# Antibody designs against antibiotic biosynthesis monooxygenase

The target is antibiotic biosynthesis monooxygenase from Roseobacteraceae.

Target sequence: MAVLVIAELKTAYERRDTLLEFVQTLAAHSRAEPGCLSYRPMLDVDQAGTIVIVEKWQSAAALEAHGQTAHMADFKAELGGVEVSIETFDIANPS

Starting heavy and light variable domains, each numbered sequentially: VH: EVQLVESGGGLVQPGGSLRLSCAASGFTINKYAIHWVRQAPGKGLEWVGLIILYDGSTIYDPKFQDRATISADNSKNTAYLQMNSLRAEDTAVYYCARPRFFRFAYWGQGTLVTVSS VL: DIQMTQSPSSLSASVGDRVTITCRASRDIYSELNWYQQKPGKAPKVLIYYASSLQEGVPSRFSGSGSGTDYTLTISSLQPEDFATYYCLQAYEVHETFGQGTKVEIK

Modelled complex:
């Protein structure tokens, strides 16, 4: 069962560009992981300080391994003052 | 300017305990991770563990899991490494380090711990 | 734990020589490899991150390459100030692991 993750990172607009640089770097590292099907950071056009990451993982095990990486630990260290919300969905594999 | 300063090293008997400090200046530790790395005399670098101040989580190399505790006091802008049940092989210089953009950009000068009877 | 095997453990070379140091990971680390230089009595300093990216302020004679399990640090023209010990570090798993180090001595 593939897993879809939608993460919202909300920060002050003045800090958005710095956070985006970290998120783009995280995305590059995450795309190299086994089981990462896509990792797409996006800007919310209606909320100037909000970055949305849409992730697709081959399995719950792949997502769990992602959570155990050094690049996730390093990224979490940059989240001070950032409001984070995460939604996770099991999705049917396409035929 | 970003600085990290370790302190609290010294001579300890086998079986003893010690708490090392990593005092930070030029940044607020509650927005970052602090790692501990050690180096026995004439030997290589060894990663000990980290604290992520954003959520307070700690991660240790399994060889230290049962006898090391990493903590922080945000009011003092200081991270700590508590080591218990010390042995001669724990003799080392202990460094704290802060990552920036996925590598250790900032290091302290180290503090020497000697475990000897 | 991912184990890092670094070679050689030491080498001697002359000023101007090309020096190559290798690290092998026990499994794929997806280019999450950093290189550090440490001089006697000093804390380490990052040279290369993400296998091949040069840290700001590091001379261009230093370069990194590799992927998968095999990674290389190269000094294209060794200088007297390059006398040091060099370490690789895998930064893929959160339990990060250093190689054993390579001591570079300049004749």
């Amino acid at each position: 069962m593939a897993v879809l993750v939608i993460a919202e990172l909300k920060t002050a607009y003045e800090r958005r560009d710095t956070l985006l640089e970290f998120v783009q770097t995280l995305a590059a590292h995450s795309r190299a992981e086994p089981g990462c099907l896509s990792y797409r950071p996006m800007l919310d056009v209606d909320q100037a300080g909000t970055i949305v990451i849409v992730e697709k993982w081959q399995s719950a095990a792949a997502l769990e391994a992602h959570g155990q990486t050094a690049h996730m630990a390093d990224f979490k260290a940059e989240l001070g003052g950032v409001e984070v919300s995460i939604e996770t969905f099991d999705i049917a594999n396409p035929s | 300017e970003v600085q990290l300063v370790e302190s609290g090293g010294g001579l300890v008997q086998p079986g003893g305990s010690l708490r090392l400090s990593c005092a930070a200046s030029g940044f607020t530790i509650n927005k970052y991770a602090i790692h501990w790395v050690r180096q026995a005399p004439g030997k290589g670098l060894e990663w000990v563990g980290l604290i992520i101040l954003y959520d307070g989580s700690t991660i240790y190399d399994p060889k230290f899991q049962d006898r090391a505790t990493i903590s922080a006091d945000n009011s003092k802008n200081t991270a700590y490494l508590q080591m218990n049940s010390l042995r001669a092989e724990d003799t080392a210089v202990y460094y704290c380090a802060r990552p920036r953009f996925f590598r250790f950009a900032y290091w302290g000068q180290g503090t020497l711990v000697t475990v000897s009877s | 734990d991912i184990q890092m095997t670094q070679s050689p453990s030491s080498l001697s070379a002359s000023v101007g020589d090309r020096v190559t140091i290798t690290c092998r990971a026990s499994r794929d680390i997806y280019s999450e490899l950093n290189w550090y230089q440490q001089k006697p009595g000093k804390a380490p300093k990052v040279l290369i991150y993400y296998a091949s990216s040069l840290q700001e302020g590091v001379p261009s004679r230093f370069s990194g390459s590799g992927s998968g399990t095999d990674y290389t640090l190269t000094i294209s023209s060794l200088q007297p100030e390059d006398f040091a010990t060099y370490y690789c570090l895998q930064a893929y798993e959160v339990h990060e692991t250093f190689g054993q180090g390579t001591k570079v001595e300049i004749k």

All structures and binding effects described here are computer predictions, with no laboratory measurement behind them.

## Heavy I52->V / heavy F101->K

Heavy I52, in CDR-H2, lies against target A73 and K76, while heavy F101, in CDR-H3, covers target E21 and F22. This design ranks lower than the starting antibody, our initial reference. Valine keeps only K76 and lysine just grazes F22, so lost nonpolar contact is a likely cause.

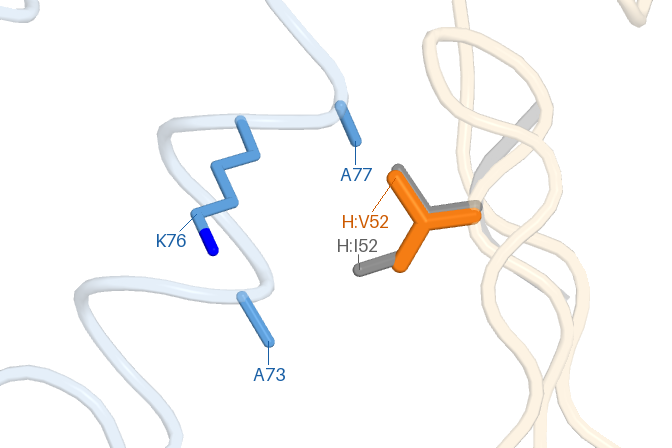
Heavy I52->V near target A73, K76 and A77, with the old side chain gray, the new one orange and target residues blue. Each close-up shows one of several predicted models, with close polar atoms joined by dashes; a bond that most other predictions lack is treated as absent in the text.

## Heavy I52->D / light Y50->W

Heavy I52 changes alongside light Y50, a CDR-L2 residue resting on target H29. The pair is predicted to weaken binding greatly. Tryptophan keeps H29 and adds A28, but aspartate only skims A73, K76 and A77. A short, charged side chain may replace isoleucine's packing poorly.

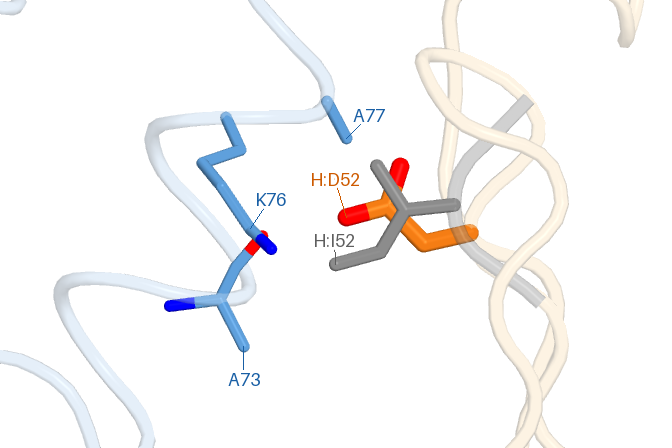
Heavy I52->D beside target A73, K76 and A77.

## Heavy F101->W / light Y92->H

Heavy F101 meets target E21 and F22. Light Y92, in CDR-L3, touches target T69 and forms a backbone hydrogen bond with A70. The design scores far below the reference. Its placement on the target is uncertain, so contacts cannot explain the drop.

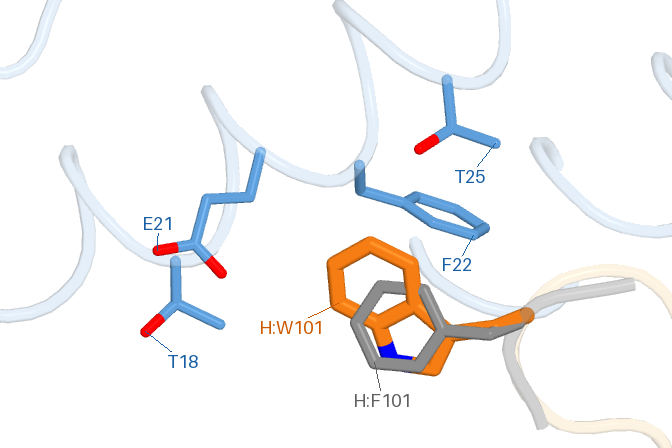
Heavy F101->W with target T18, E21, F22 and T25.

## Heavy F101->V / light Y92->K

The same aromatic residues, over target F22 and T69 respectively, now lose their rings. This design ranks far worse. No dependable binding geometry emerges, and either swap could be responsible.

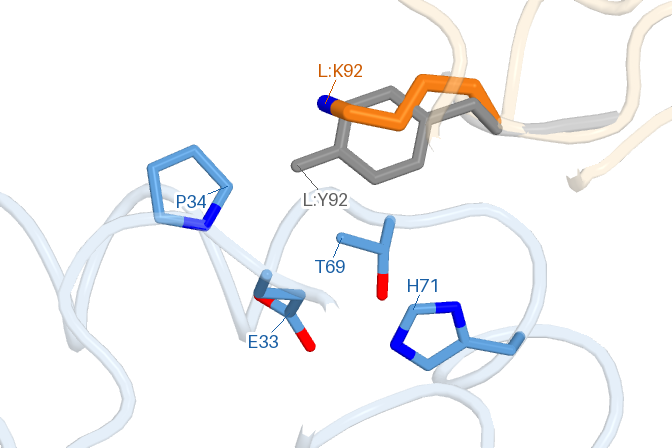
Light Y92->K near target E33, P34, T69 and H71.

## Light Y30->W / light E32->Q

In CDR-L1, light Y30 leans on target P34, and light E32 hydrogen-bonds to target H29 and H71. Predicted binding weakens sharply. Tryptophan adds A32 and glutamine still bonds to H29, but the H71 bond disappears. A carboxylate may bridge these histidines better than an amide, although the bulkier ring could also hurt.

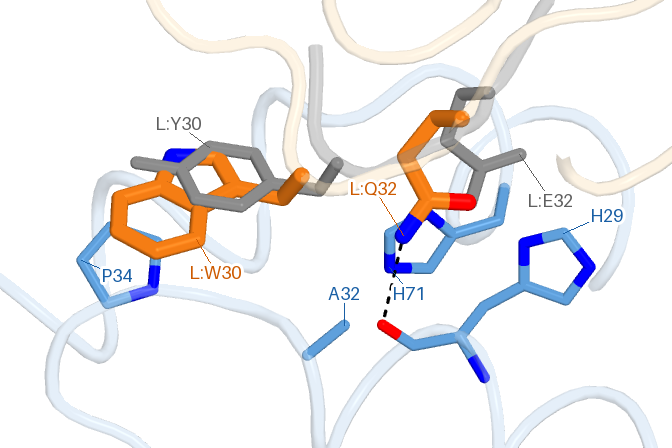
Light E32->Q and Y30->W with target H29, A32, P34 and H71.

## Heavy F101->H / light E96->Q

Heavy F101 contacts target E21 and F22. Light E96, in CDR-L3, touches target A70 and sits close to the similarly negative D74. The design ranks higher and becomes the reference. Histidine retains only F22, while glutamine keeps A70 without the charge. Relief of repulsion from D74 plausibly drives the gain, though the swaps are not tested separately.

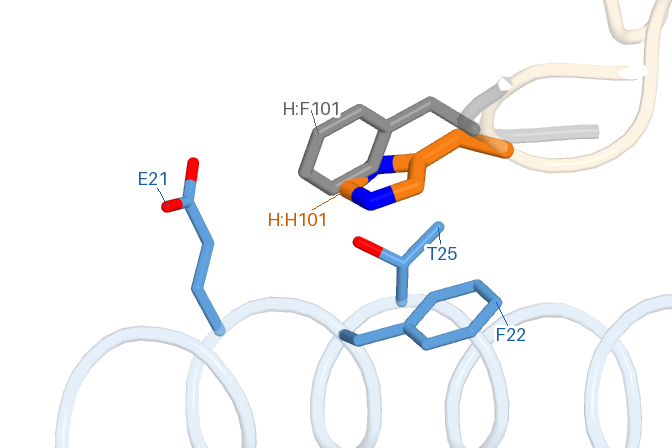
Heavy F101->H beside target E21, F22 and T25.

## Heavy N30->R / heavy L53->P

Heavy N30, in CDR-H1, only brushes target A77, and heavy L53, in CDR-H2, has no lasting target contact. Together the swaps are predicted to strengthen binding, and both join the reference.

Neither new residue gains a contact. Elsewhere, heavy H35 now hydrogen-bonds to target D74, heavy F102 reaches F75 and light V94 reaches A70, while heavy I52 leaves A73. The benefit may be indirect, perhaps through proline restricting the loop's shape.

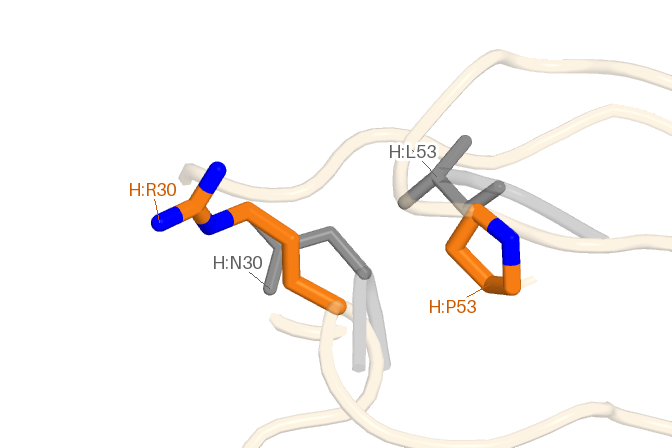
Heavy N30->R and L53->P, with no target residue close enough to draw.

## Heavy D55->K / light V94->L

Heavy D55, in CDR-H2, has no regular partner on the target. Light V94, in CDR-L3, nestles against target Q68 and A70, with a backbone hydrogen bond to Q68. The result scores far below the reference. The model cannot place it reliably, leaving both the charge reversal and the larger side chain as suspects.

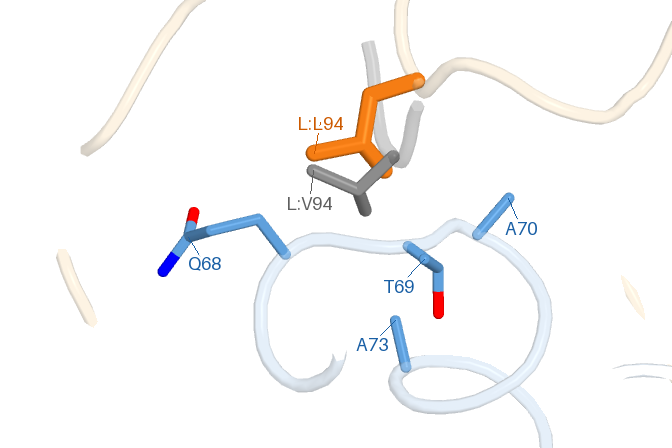
Light V94->L with target Q68, T69, A70 and A73.

## Heavy A33->H / heavy F102->M

Heavy A33, in CDR-H1, lightly touches target D74 and A77. Heavy F102, in CDR-H3, sits among target F22, T25, L26, H29, H71, D74 and F75. This design ranks far lower. Its pose is unresolved, but flexible methionine might fill that pocket less well than a flat ring.

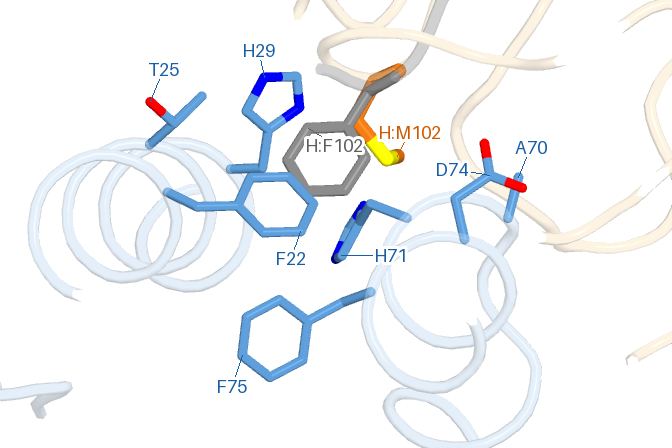
Heavy F102->M, laid onto the reference pose, near target F22, H29, H71 and F75.

## Heavy Y54->R / light Q96->E

Heavy Y54, in CDR-H2, lies over target G80, and light Q96 touches target A70. The combination ranks worse than the reference. Arginine trades G80 for L79 and a hydrogen bond to the K76 backbone, while glutamate again puts negative charge beside D74. That fits the repulsion proposed earlier, although losing the tyrosine may contribute.

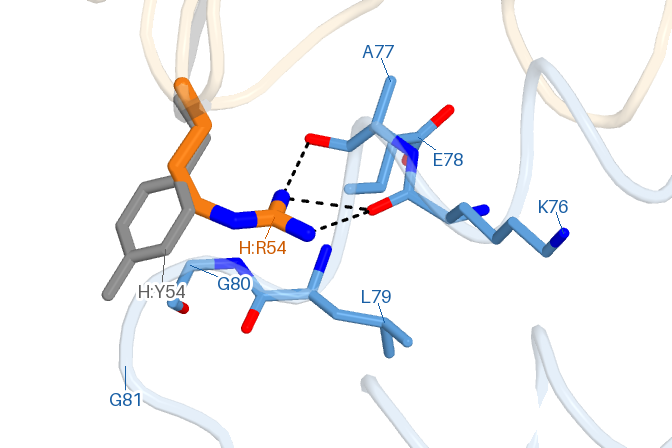
Heavy Y54->R near target K76, L79 and G80.

## Heavy A33->W / heavy F102->Q

Heavy A33 borders target D74 and A77, and heavy F102 occupies the pocket between the target's helices. Binding is predicted to weaken greatly. With no trustworthy complex to inspect, crowding by tryptophan and a polar amide in the pocket are only guesses.

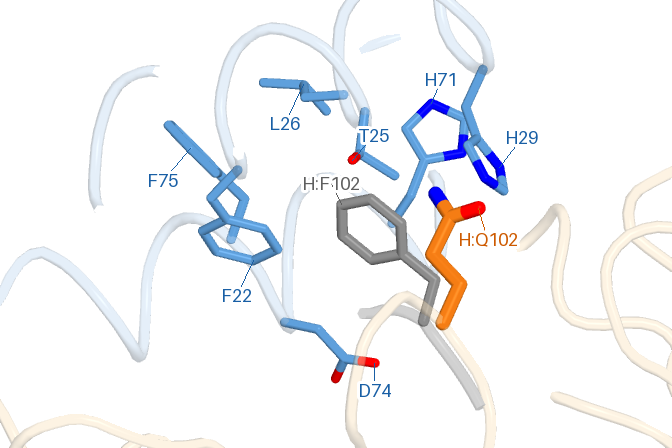
Heavy F102->Q, laid onto the reference pose, among target F22, L26, H29 and F75.

## Heavy Y32->R / light Y50->M

Heavy Y32, in CDR-H1, rests against target E78, and light Y50 against target H29. The design scores below the reference. Both contacts survive, and arginine even forms a salt bridge with E78, though light Y30 loses a contact with target A32. An exposed ion pair may not repay the loss of aromatic packing.

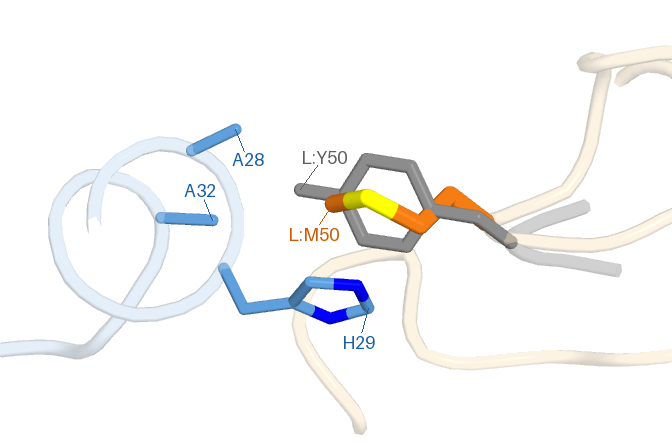
Light Y50->M beside target A28, H29 and A32.

## Heavy F102->T / light Y92->L

These swaps replace the heavy-chain ring in the target's pocket and the light-chain ring on target T69. The design ranks far worse. Its docking is too uncertain to interpret, though threonine would probably leave much of the pocket empty.

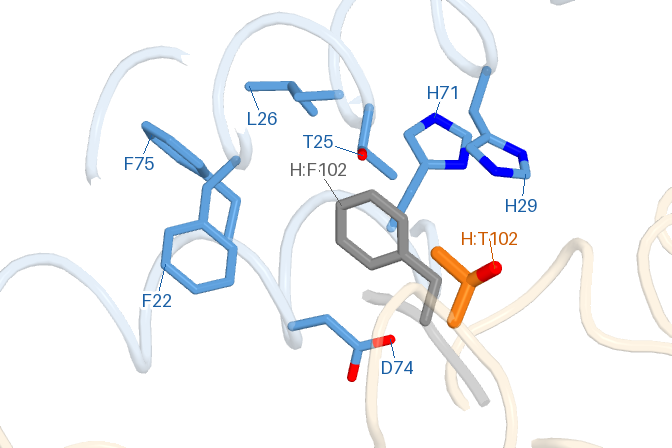
Heavy F102->T among target F22, L26, H29, H71 and F75.

## Heavy F102->D / light Y50->V

Heavy F102 and light Y50 both contact target H29. Swapping them is predicted to weaken binding severely. No credible pose results, but aspartate would presumably bring charge into a partly nonpolar pocket beside target D74.

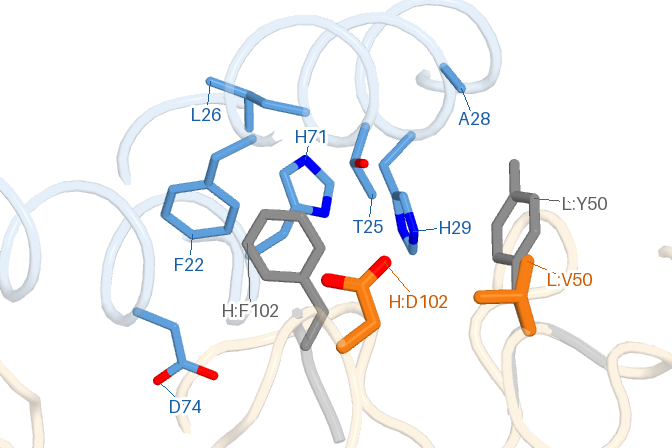
Heavy F102->D and light Y50->V, laid onto the reference pose, near target F22, H29, H71 and D74.

## Heavy Y54->D / light Y30->K

Heavy Y54 covers target G80, while light Y30 lies along target A32 and P34. This design ranks far lower. Lysine keeps the same neighbours, but aspartate hardly reaches G80. These small, uncharged target residues probably suit broad rings better than charged groups.

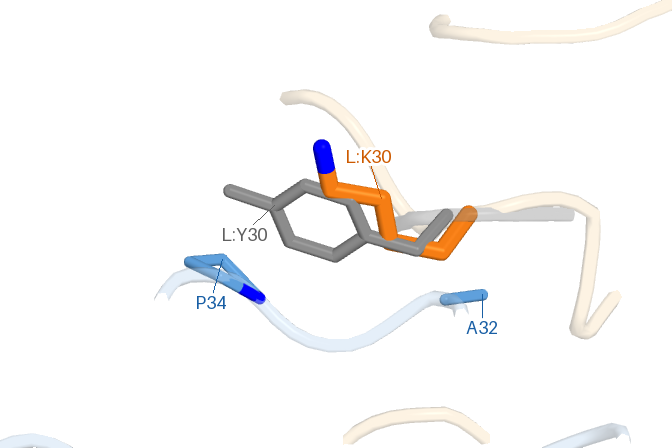
Light Y30->K beside target A32 and P34.

## Heavy K31->D / heavy H101->F

Heavy K31, in CDR-H1, sits near the similarly positive target R15, and heavy H101 touches target F22. The design scores above the reference and replaces it. Aspartate removes the like-charge pairing and grazes A77, E78 and G80, while the restored phenylalanine spans E21, F22 and T25. Reduced repulsion and broader packing may each help.

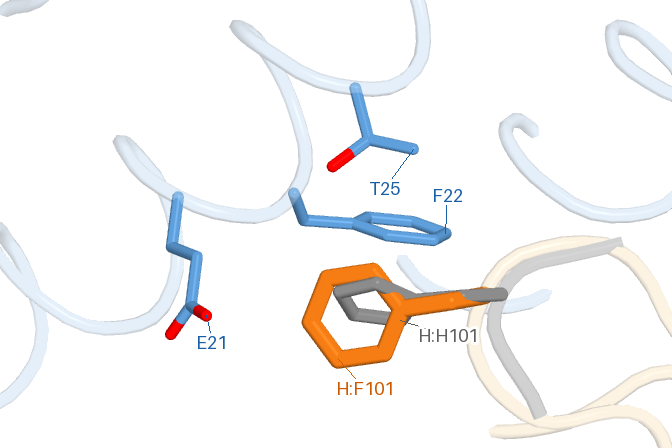
Heavy H101->F with target E21, F22 and T25.

## Heavy P99->D / heavy F102->M

In CDR-H3, heavy P99 lies against target D74, and heavy F102 fills the neighbouring pocket. The design ranks far worse. Aspartate puts negative charge beside D74, and the hydrogen bond from heavy H35 disappears. Methionine adds A70 but loses F22, T25, L26 and F75. Repulsion and poorer pocket filling are both plausible causes.

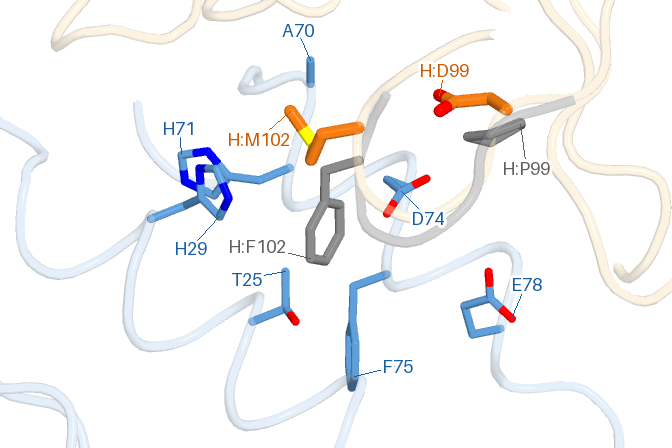
Heavy F102->M and P99->D near target H29, H71, D74 and F75.

## What the predictions favor

The best design carries heavy N30->R / heavy K31->D / heavy L53->P / light E96->Q, with heavy F101 restored. It ranks far higher than the start, and its interface is modelled with confidence.

Final sequences: VH: EVQLVESGGGLVQPGGSLRLSCAASGFTIRDYAIHWVRQAPGKGLEWVGLIIPYDGSTIYDPKFQDRATISADNSKNTAYLQMNSLRAEDTAVYYCARPRFFRFAYWGQGTLVTVSS VL: DIQMTQSPSSLSASVGDRVTITCRASRDIYSELNWYQQKPGKAPKVLIYYASSLQEGVPSRFSGSGSGTDYTLTISSLQPEDFATYYCLQAYEVHQTFGQGTKVEIK

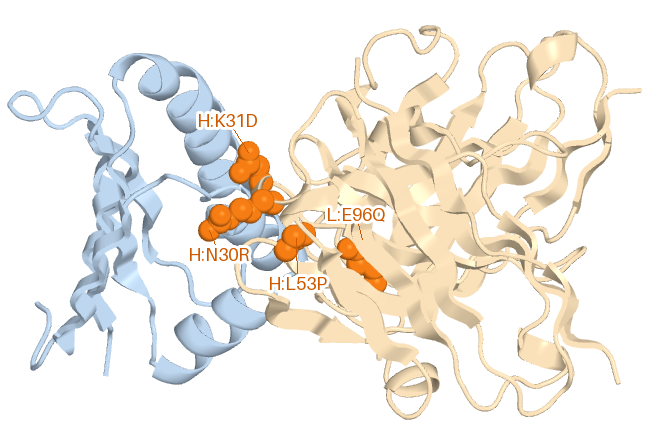
The final complex, with the target pale blue, the binder pale orange and side chains that differ from the start as orange spheres.

Because the swaps come in pairs, preferences at single positions remain inferences. The predictions favor an aromatic core: heavy F102 in the pocket lined by target F22, L26, H29, H71 and F75, and heavy F101 over E21, F22 and T25. Every design replacing heavy F102 ranks far lower.

Around that core, they favor tyrosines at heavy 32 and 54 and light 30, 50 and 92, with nonpolar heavy I52 and light V94. Light Y92 and V94 also supply backbone hydrogen bonds to target A70 and Q68. Acidic light E32 suits target H29 and H71, whereas target D74 appears to prefer heavy H35 as a hydrogen-bond partner, with uncharged heavy P99 and light Q96 nearby.

The predictions argue against acidic side chains beside target D74, against trading the rim's aromatic rings for charges and, more tentatively, against lysine near target R15.